The target is a post-transcriptional regulator from the Terrabacteria group, or possibly one domain of it: MDFEFSSKEELYQRVKPALRAKAMELKRLGYSHIKENDVWNYLIETKWCKAHDLMLSDIVNDILRANNEKIDMYLKEKLNGDRTQYFDKNLEIL

The starting binder is a nanobody of 114 residues: QVQLVESGGGLVQVGGSLRLSCVVSGSIPRIVDMGWYRQAPGKRREMVADIFLRSIKFYAGSVKGRFTISRDNAKKTSYLQMNNVKPEDTGVYYCRLESRGSYWGQGTQVTVSS

Co-folded model of the target and the binder:
Amino acid sequence: MDFEFSSKEELYQRVKPALRAKAMELKRLGYSHIKENDVWNYLIETKWCKAHDLMLSDIVNDILRANNEKIDMYLKEKLNGDRTQYFDKNLEIL
Amino acid sequence: QVQLVESGGGLVQVGGSLRLSCVVSGSIPRIVDMGWYRQAPGKRREMVADIFLRSIKFYAGSVKGRFTISRDNAKKTSYLQMNNVKPEDTGVYYCRLESRGSYWGQGTQVTVSS
């Protein structure tokens, strides 16, 4: 395993610059309603829960290359139903 | 309804081994985490081990190298292999699952005796 993290919080902090960069791109392109945690939750639900042998580089690349229109569609579907903050819940409660 | 049922707890000698199992029943759309937490009397519940996104494993520093978490997706079961147990490993061990919410088992007692 090429991960050297002791917690999900540490992993999130390592990839947070990529999430910030993606959120800034989204804002510049007219998707200012899409936040860092929305990108994170989108990738968890649509890609990462099904993935095998994820490496840190895969996570960073997926964040930066995520399709903006698909993220937007994901959020519109979630606004019509339940919305879950997987990462935030796991980091705040214990 | 989703239920988590732990098994495998009990009395174990210092330096011994014990294997805990957690079986998930019910319909679960997407599992983000499966993990094990423990609580000693008068202390906070603490993370012991966690599997994130099927393959990313985390361990508390106090158990690293001694405990191993694994997951059998076909059986919807999480395992905690506890080797070289120490008195400080005594406590109630809880299975946790995160999907669209947090789910907890009722806990199984592990008591390490000298």

The site combines helical surface, including the target's Lys8, Leu11 and the stretch from Trp40 to Lys50, with loops near the N-terminus and around Leu54. Numbering is sequential along each chain, with no antibody scheme. All structures and outcomes here are computed, not measured, and each effect comes from comparing predicted interfaces. Every variant is built on the best design so far, called the reference, and only an improvement replaces it.

In the binder's CDR2, Arg54 hydrogen-bonds to the backbone of the target's Cys49 and lies against Lys50 and His52. Can Arg54Asn be regarded as beneficial for predicted binding?

No, it is inconsequential in the model. Asparagine keeps the hydrogen bond and gives up the packing, which suggests that arginine's long side chain adds little here.

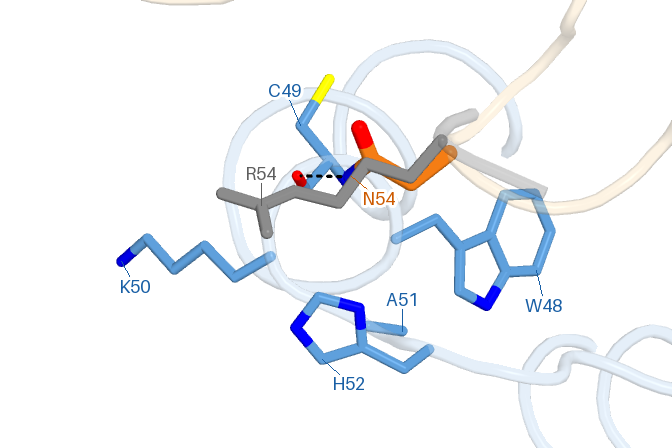
Arg54Asn beside the target's Cys49, Lys50 and His52, with the old side chain gray, the new one orange and target residues blue. Here and below, any dashes link polar atoms that lie close in one sampled model; the text follows the consensus of the predictions, so the two can differ.

Would you expect Leu53Ile to loosen the binder's hold? The leucine nestles among the target's Ile44, Trp48, Cys49 and Leu54.

Yes, the predicted hold loosens. Isoleucine loses Cys49, and new contacts elsewhere, including a salt bridge from the binder's Lys64 to the target's Glu4, do not compensate. The two side chains are equally large, but isoleucine branches closer to the backbone, so this hydrophobic pocket probably cares about shape.

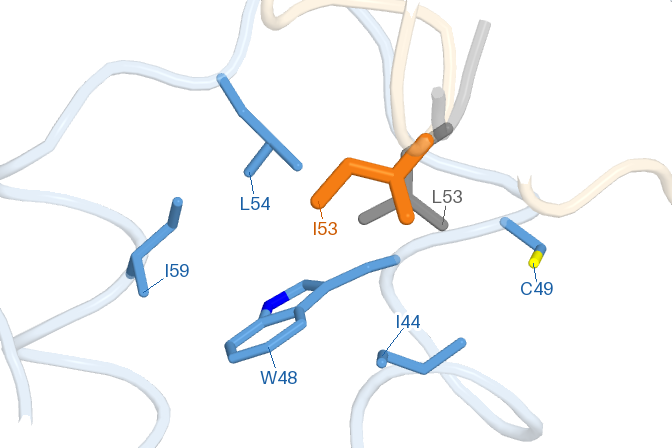
Leu53Ile among the target's Ile44, Trp48, Cys49 and Leu54.

The binder's Arg30 rests on the target's Glu45 and Cys49 and hydrogen-bonds to the Glu45 backbone. Leu53 fills its pocket, and Ser99 grazes the target's Tyr86. Is the combination of Arg30Gln, Leu53Ala and Ser99Asp expected to increase affinity?

No, a large decrease is expected, and the model cannot place the binder reliably. Alanine would leave much of the pocket empty, a plausible cause, although any of the three mutations could contribute.

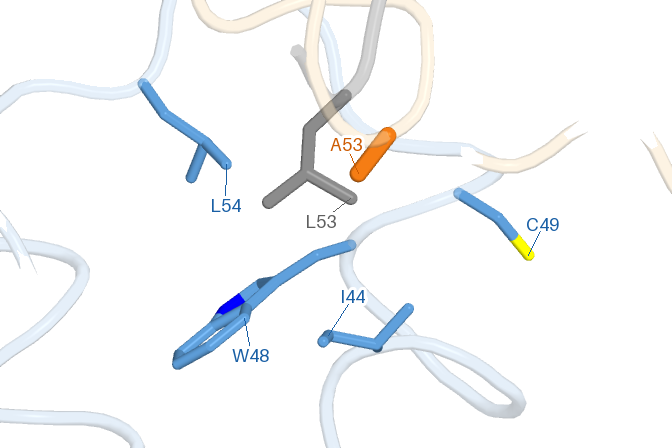
Leu53Ala with the target's Ile44, Trp48, Cys49 and Leu54.

In CDR1, Val32 sits against the target's Ile44 and Tyr86. Is the Val32Ile variant predicted to bind less well than the reference?

No, about as well. Isoleucine keeps the Ile44 contact and loses Tyr86. It branches just as valine does, and its extra carbon seems to be tolerated without earning anything. Valine stays.

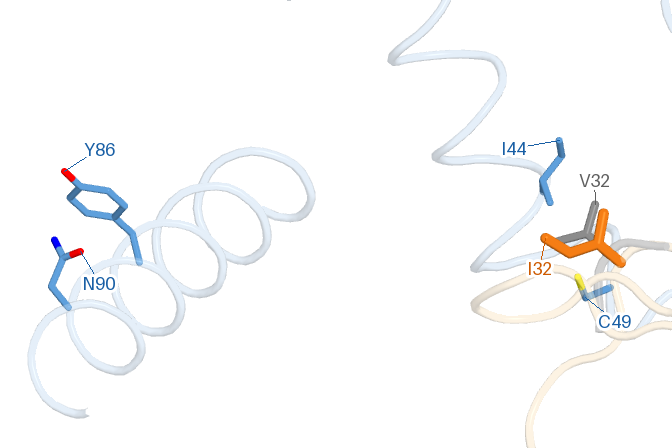
Val32Ile near the target's Ile44 and Tyr86.

Can Val32Leu together with Arg96Gln be regarded as beneficial? The valine touches the target's Ile44 and Tyr86, while Arg96 of CDR3 holds a positive charge near the target's Lys8, also positive.

No, the pair is predicted to be detrimental, and no dependable pose emerges. Removing a repulsion ought to help, so perhaps leucine fits poorly where valine and isoleucine are accepted, or Arg96 has a role its contacts do not reveal.

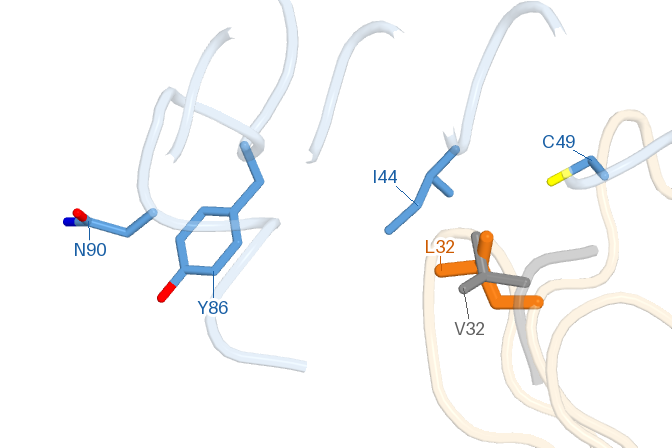
Val32Leu near the target's Ile44, Cys49 and Tyr86.

The binder's Phe58 lies along the target's Phe5, Ser6, Ser7 and Lys8. Its Arg100 forms a salt bridge with the target's Glu45, but also sits near the like-charged Lys78. Would you expect Phe58His with Arg100Trp to loosen the hold?

Yes, it loosens in the prediction, and the binder's position becomes uncertain. Histidine is more polar than phenylalanine and tryptophan cannot form the salt bridge. Either could be responsible.

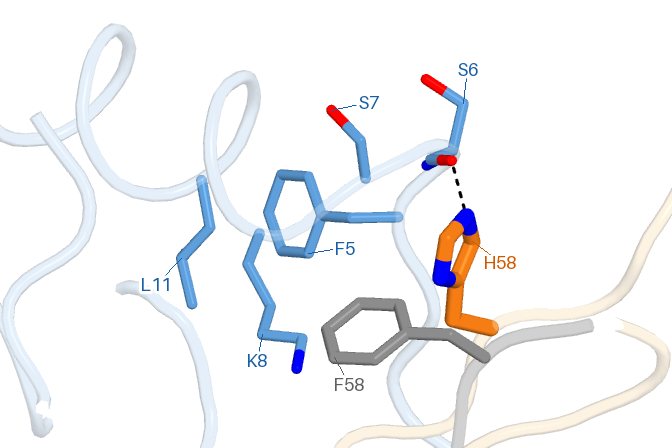
Phe58His beside the target's Phe5, Ser6, Ser7 and Lys8.

Is Asp33Asn with Leu53Phe expected to increase affinity? The binder's Asp33 presses against the target's Lys8 in a salt bridge, and Leu53 occupies the pocket by the target's Ile44 and Trp48.

No, a steep drop is expected, with no trustworthy arrangement of the complex. An aromatic ring may be too bulky for a pocket that already disfavors isoleucine. The charge pair disappears at the same time, so the blame cannot be divided.

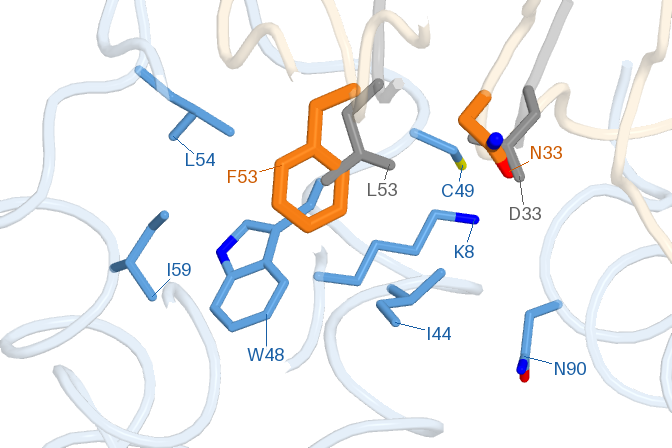
Leu53Phe and Asp33Asn with the target's Lys8, Ile44, Trp48 and Leu54.

The binder's Phe52 contacts the target's Lys8, Leu11 and Trp40. Does the Phe52Ser variant bind less well than the reference in the model?

Yes, far less well, and the prediction no longer settles on a pose. As a lone mutation, this is strong evidence that the ring is an anchor. A small polar serine presumably cannot cover the hydrophobic surface of Leu11 and Trp40.

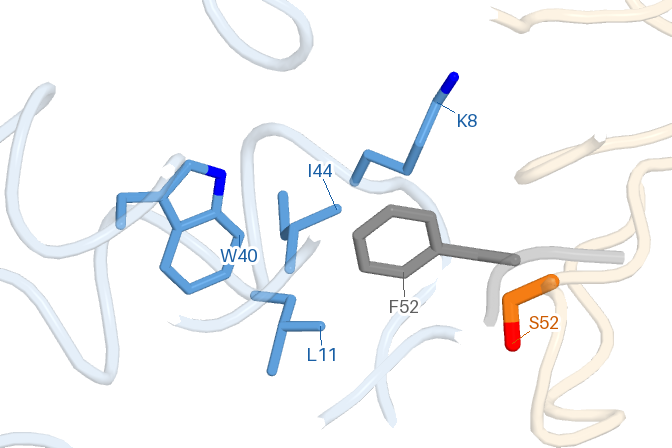
Phe52Ser, laid onto the earlier design's pose, with the target's Lys8, Leu11 and Trp40.

Can Arg54Asn paired with Phe58Met be regarded as beneficial? The arginine engages the target's Cys49, Lys50 and His52, and the phenylalanine runs along Phe5 to Lys8.

Yes, a benefit is predicted, and this variant becomes the reference. Asn54 hydrogen-bonds to the target's backbone at Cys49 and Ala51, while Met58 trades Ser6 for Leu11. The binder's Ile56 and Lys57 also reach the target's Phe5, the latter through a backbone hydrogen bond, though Arg30 and Asp33 lose some packing. Since Arg54Asn alone was neutral, methionine probably makes the difference, alone or with the asparagine. Its flexible chain may let CDR2 settle closer.

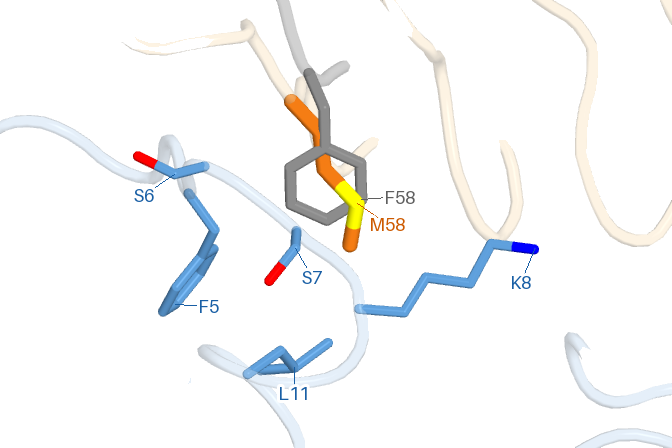
Phe58Met with the target's Phe5, Ser7, Lys8 and Leu11.

Now Asn54 bonds to the backbone of the target's Cys49 and Ala51, Ile56 leans on Phe3 and Phe5, and Ser99 just brushes Tyr86. Would you expect Asn54Ser, Ile56Leu and Ser99Gly together to loosen the hold?

Yes, the modelled hold is much looser. Ser54 keeps only the Ala51 bond, and Leu56 exchanges the target's Phe5 for Leu54. The binder's Met58 loses Leu11, while Gly99 remains marginal. Several small losses along CDR2 may add up, but none is isolated.

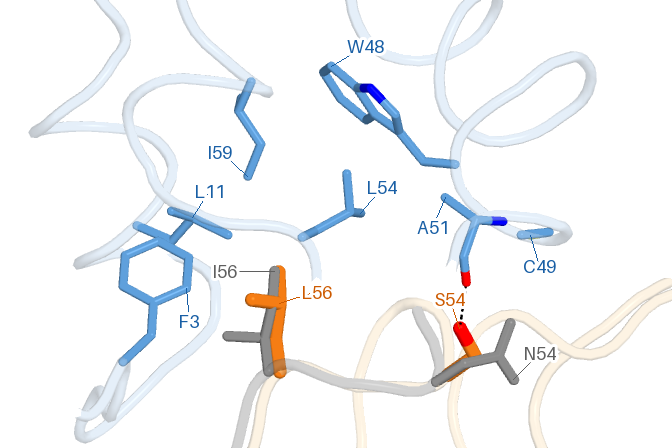
Ile56Leu and Asn54Ser with the target's Phe3, Cys49, Ala51 and Leu54.

The binder's Lys57 pairs backbone to backbone with the target's Phe5, and in this reference Arg100 only skims Thr84. Is Lys57Arg with Arg100Tyr expected to increase affinity?

No real change is expected, so neither is kept. Arg57 adds a salt bridge to the target's Asp2 and a backbone bond to Phe3, and Tyr100 lightly touches Glu45 and Tyr86. The added contacts bring no net gain, perhaps because a salt bridge near a chain end is exposed to water.

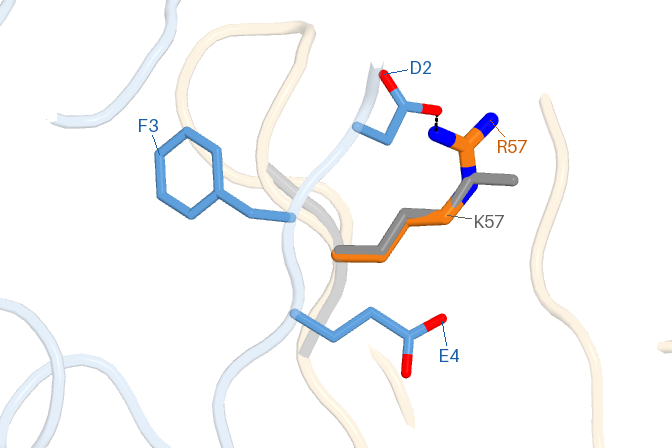
Lys57Arg near the target's Asp2, Phe3 and Glu4.

Is a variant with Ile56Leu and Arg96Phe predicted to bind less well than the reference? Ile56 lies against the target's Phe3 and Phe5, and Arg96 remains near the positive Lys8.

Yes, less well. Leu56 gives up both aromatic rings for glancing contact with the target's Leu11, Leu54 and Ile59, and Phe96 finds no stable partner. Small gains at the binder's Asp33 and Ser55 do not rescue it. Both variants with Leu56 lose Phe5, hinting that isoleucine fits better, though neither tests it alone.

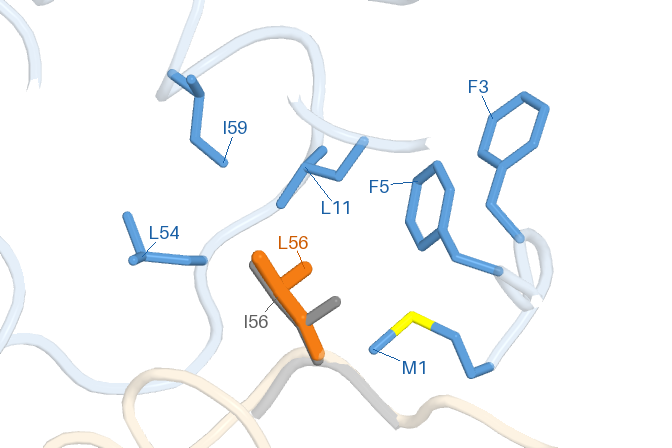
Ile56Leu among the target's Phe3, Phe5, Leu11, Leu54 and Ile59.

The binder's Ile56 covers the target's Phe3 and Phe5, and Met58 meets Phe5, Ser7, Lys8 and Leu11. Can Ile56Arg with Met58Asp be regarded as beneficial?

No, it is predicted to be severely detrimental, leaving no credible pose. Both mutations put charge against a largely hydrophobic patch. Stripping water from those charges is probably costly, even with the target's Lys8 available near the aspartate.

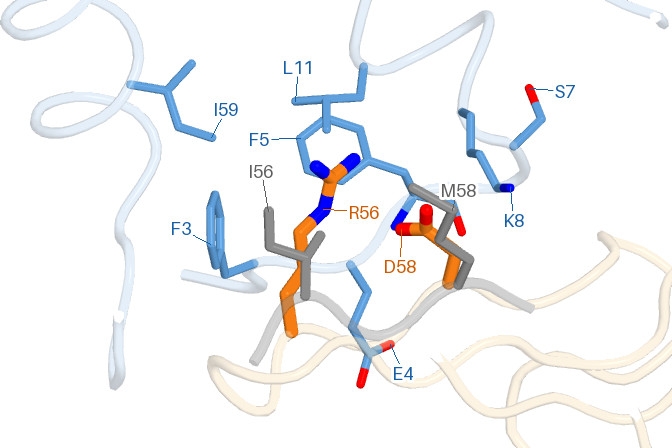
Ile56Arg and Met58Asp, laid onto the earlier design's pose, with the target's Phe3, Phe5, Lys8 and Leu11.

Would you expect Asp50Asn with Ser99Pro to loosen the hold? The binder's Asp50 is only just within reach of the target's Lys8, as Ser99 is of Tyr86.

Yes, the computed hold loosens. Neither new residue keeps a consistent target contact, and the binder's Arg30 and Arg96 no longer sit near like charges, so the contacts do not explain the decline. Asp50 may help offset the charge of Lys8, or proline may distort CDR3.

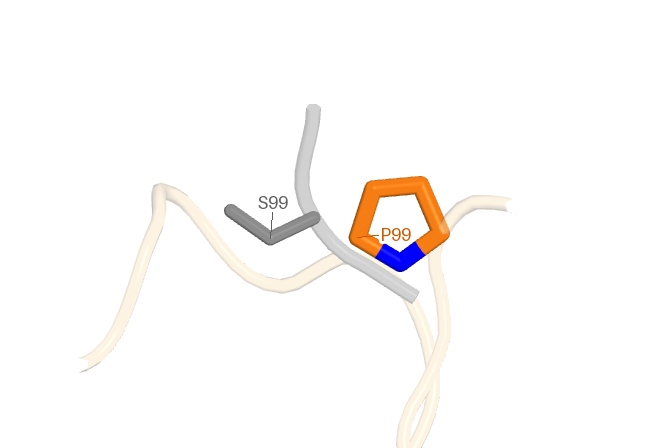
Ser99Pro, with no target residue close enough to be drawn.

The binder's Arg30 bonds to the backbone of the target's Glu45, touches Cys49 and lies close to the positive Lys50. Is Arg30Asp expected to increase affinity?

Yes, an increase is expected, and Asp30 joins the reference. It gives up the backbone bond, keeps Cys49 and forms a salt bridge with Lys50. The likely reason is that a repulsion has gone, with an attraction now in its place.

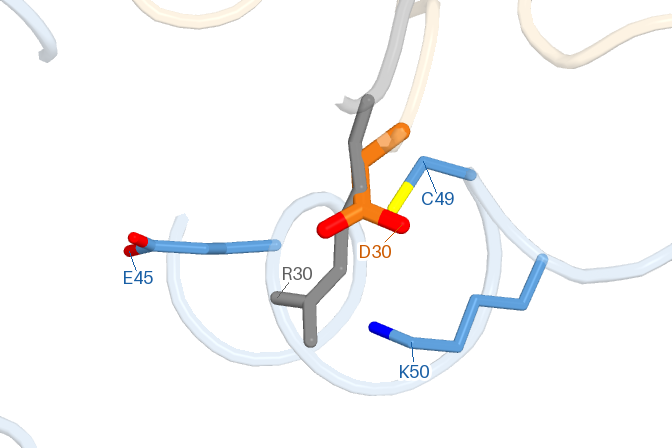
Arg30Asp with the target's Glu45, Cys49 and Lys50.

In the updated reference, Ile31 grazes the target's Cys49, Lys57 pairs with the backbone of Phe3 and Phe5, and Arg100 has no lasting partner. Is a variant carrying Ile31Phe, Lys57Arg and Arg100Tyr predicted to bind less well?

Yes, far less well. Phe31 and Tyr100 hardly meet the target. Arg57 gains the Asp2 salt bridge but loses the Phe3 bond, and the binder's Asn54 lets go of Ala51. Lys57Arg with Arg100Tyr was neutral earlier, so suspicion falls on the bulky Phe31 disturbing the loops, although that comparison preceded Asp30.

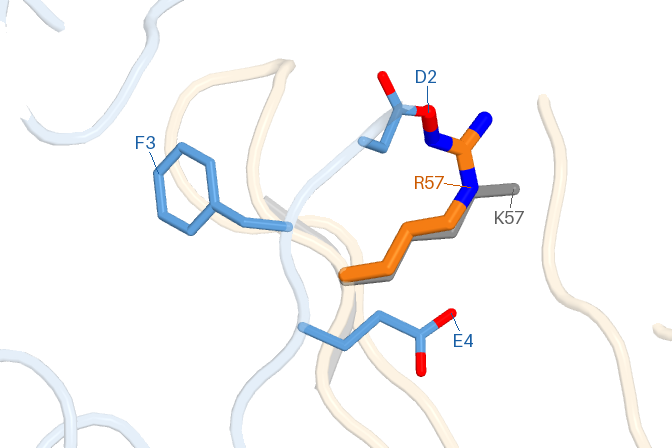
Lys57Arg beside the target's Asp2, Phe3 and Glu4.

The binder's Asp30 touches the target's Cys49 and forms a salt bridge with Lys50, Asp33 forms one with Lys8, and Arg100 is unengaged. Can Asp30Ile, Asp33Ser and Arg100Tyr together be regarded as beneficial?

Yes, they are predicted to be beneficial, and all three are kept. Ile30 contacts the target's Cys49 and Phe87, Ser33 hydrogen-bonds to Lys8, and Tyr100 lies against Phe87 and Glu45, hydrogen-bonding to the latter. Shared packing around Phe87 may outweigh the lost salt bridges, and could explain why Tyr100 engages more fully than it did without Ile30. No single mutation can take the credit.

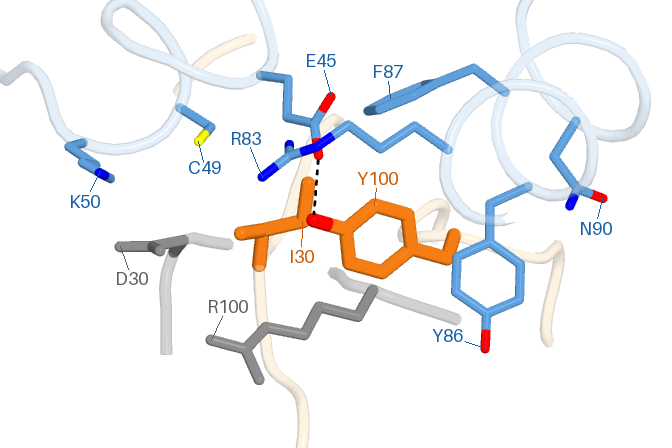
Arg100Tyr and Asp30Ile with the target's Glu45, Cys49, Lys50 and Phe87.

This last variant is the best overall, with a confidently modelled interface and far better predicted binding than the start. Relative to the starting nanobody, it carries Arg30Ile, Asp33Ser, Arg54Asn, Phe58Met and Arg100Tyr.

The final sequence is: QVQLVESGGGLVQVGGSLRLSCVVSGSIPIIVSMGWYRQAPGKRREMVADIFLNSIKMYAGSVKGRFTISRDNAKKTSYLQMNNVKPEDTGVYYCRLESYGSYWGQGTQVTVSS

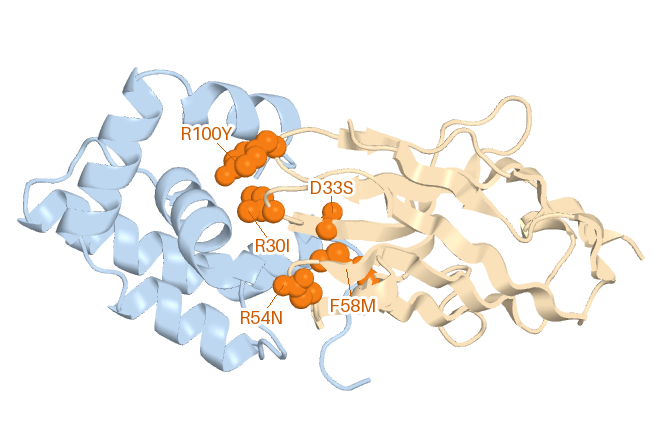
The final complex, with the target pale blue, the binder pale orange and the side chains that differ from the start as orange spheres.

For this target, the predictions favor a well-fitted hydrophobic core in the binder's CDR2. The clearest cases are Phe52, over the target's Leu11 and Trp40, and Leu53, in the pocket by Ile44 and Trp48. With less direct evidence, they favor Ile56 and Met58 against the target's Phe5 and Leu11. Beside this core, the binder's Asn54 and Ser55 hydrogen-bond to the target's backbone between Cys49 and Leu54, and Lys57 and Tyr59 to that of Phe5.

Around the edges, the models favor valine or isoleucine at binder position 32, and either an acid at 30 facing the target's Lys50 or an isoleucine there sharing Phe87 with Tyr100. The target's Lys8 is best given polar or acidic partners, supplied in the final design by Ser33, Asp50 and Glu98. The things to avoid are a small polar residue at binder position 52, reshaping at 53, a positive charge at 30 and, more tentatively, charges at 56 and 58 or extra bulk at 31.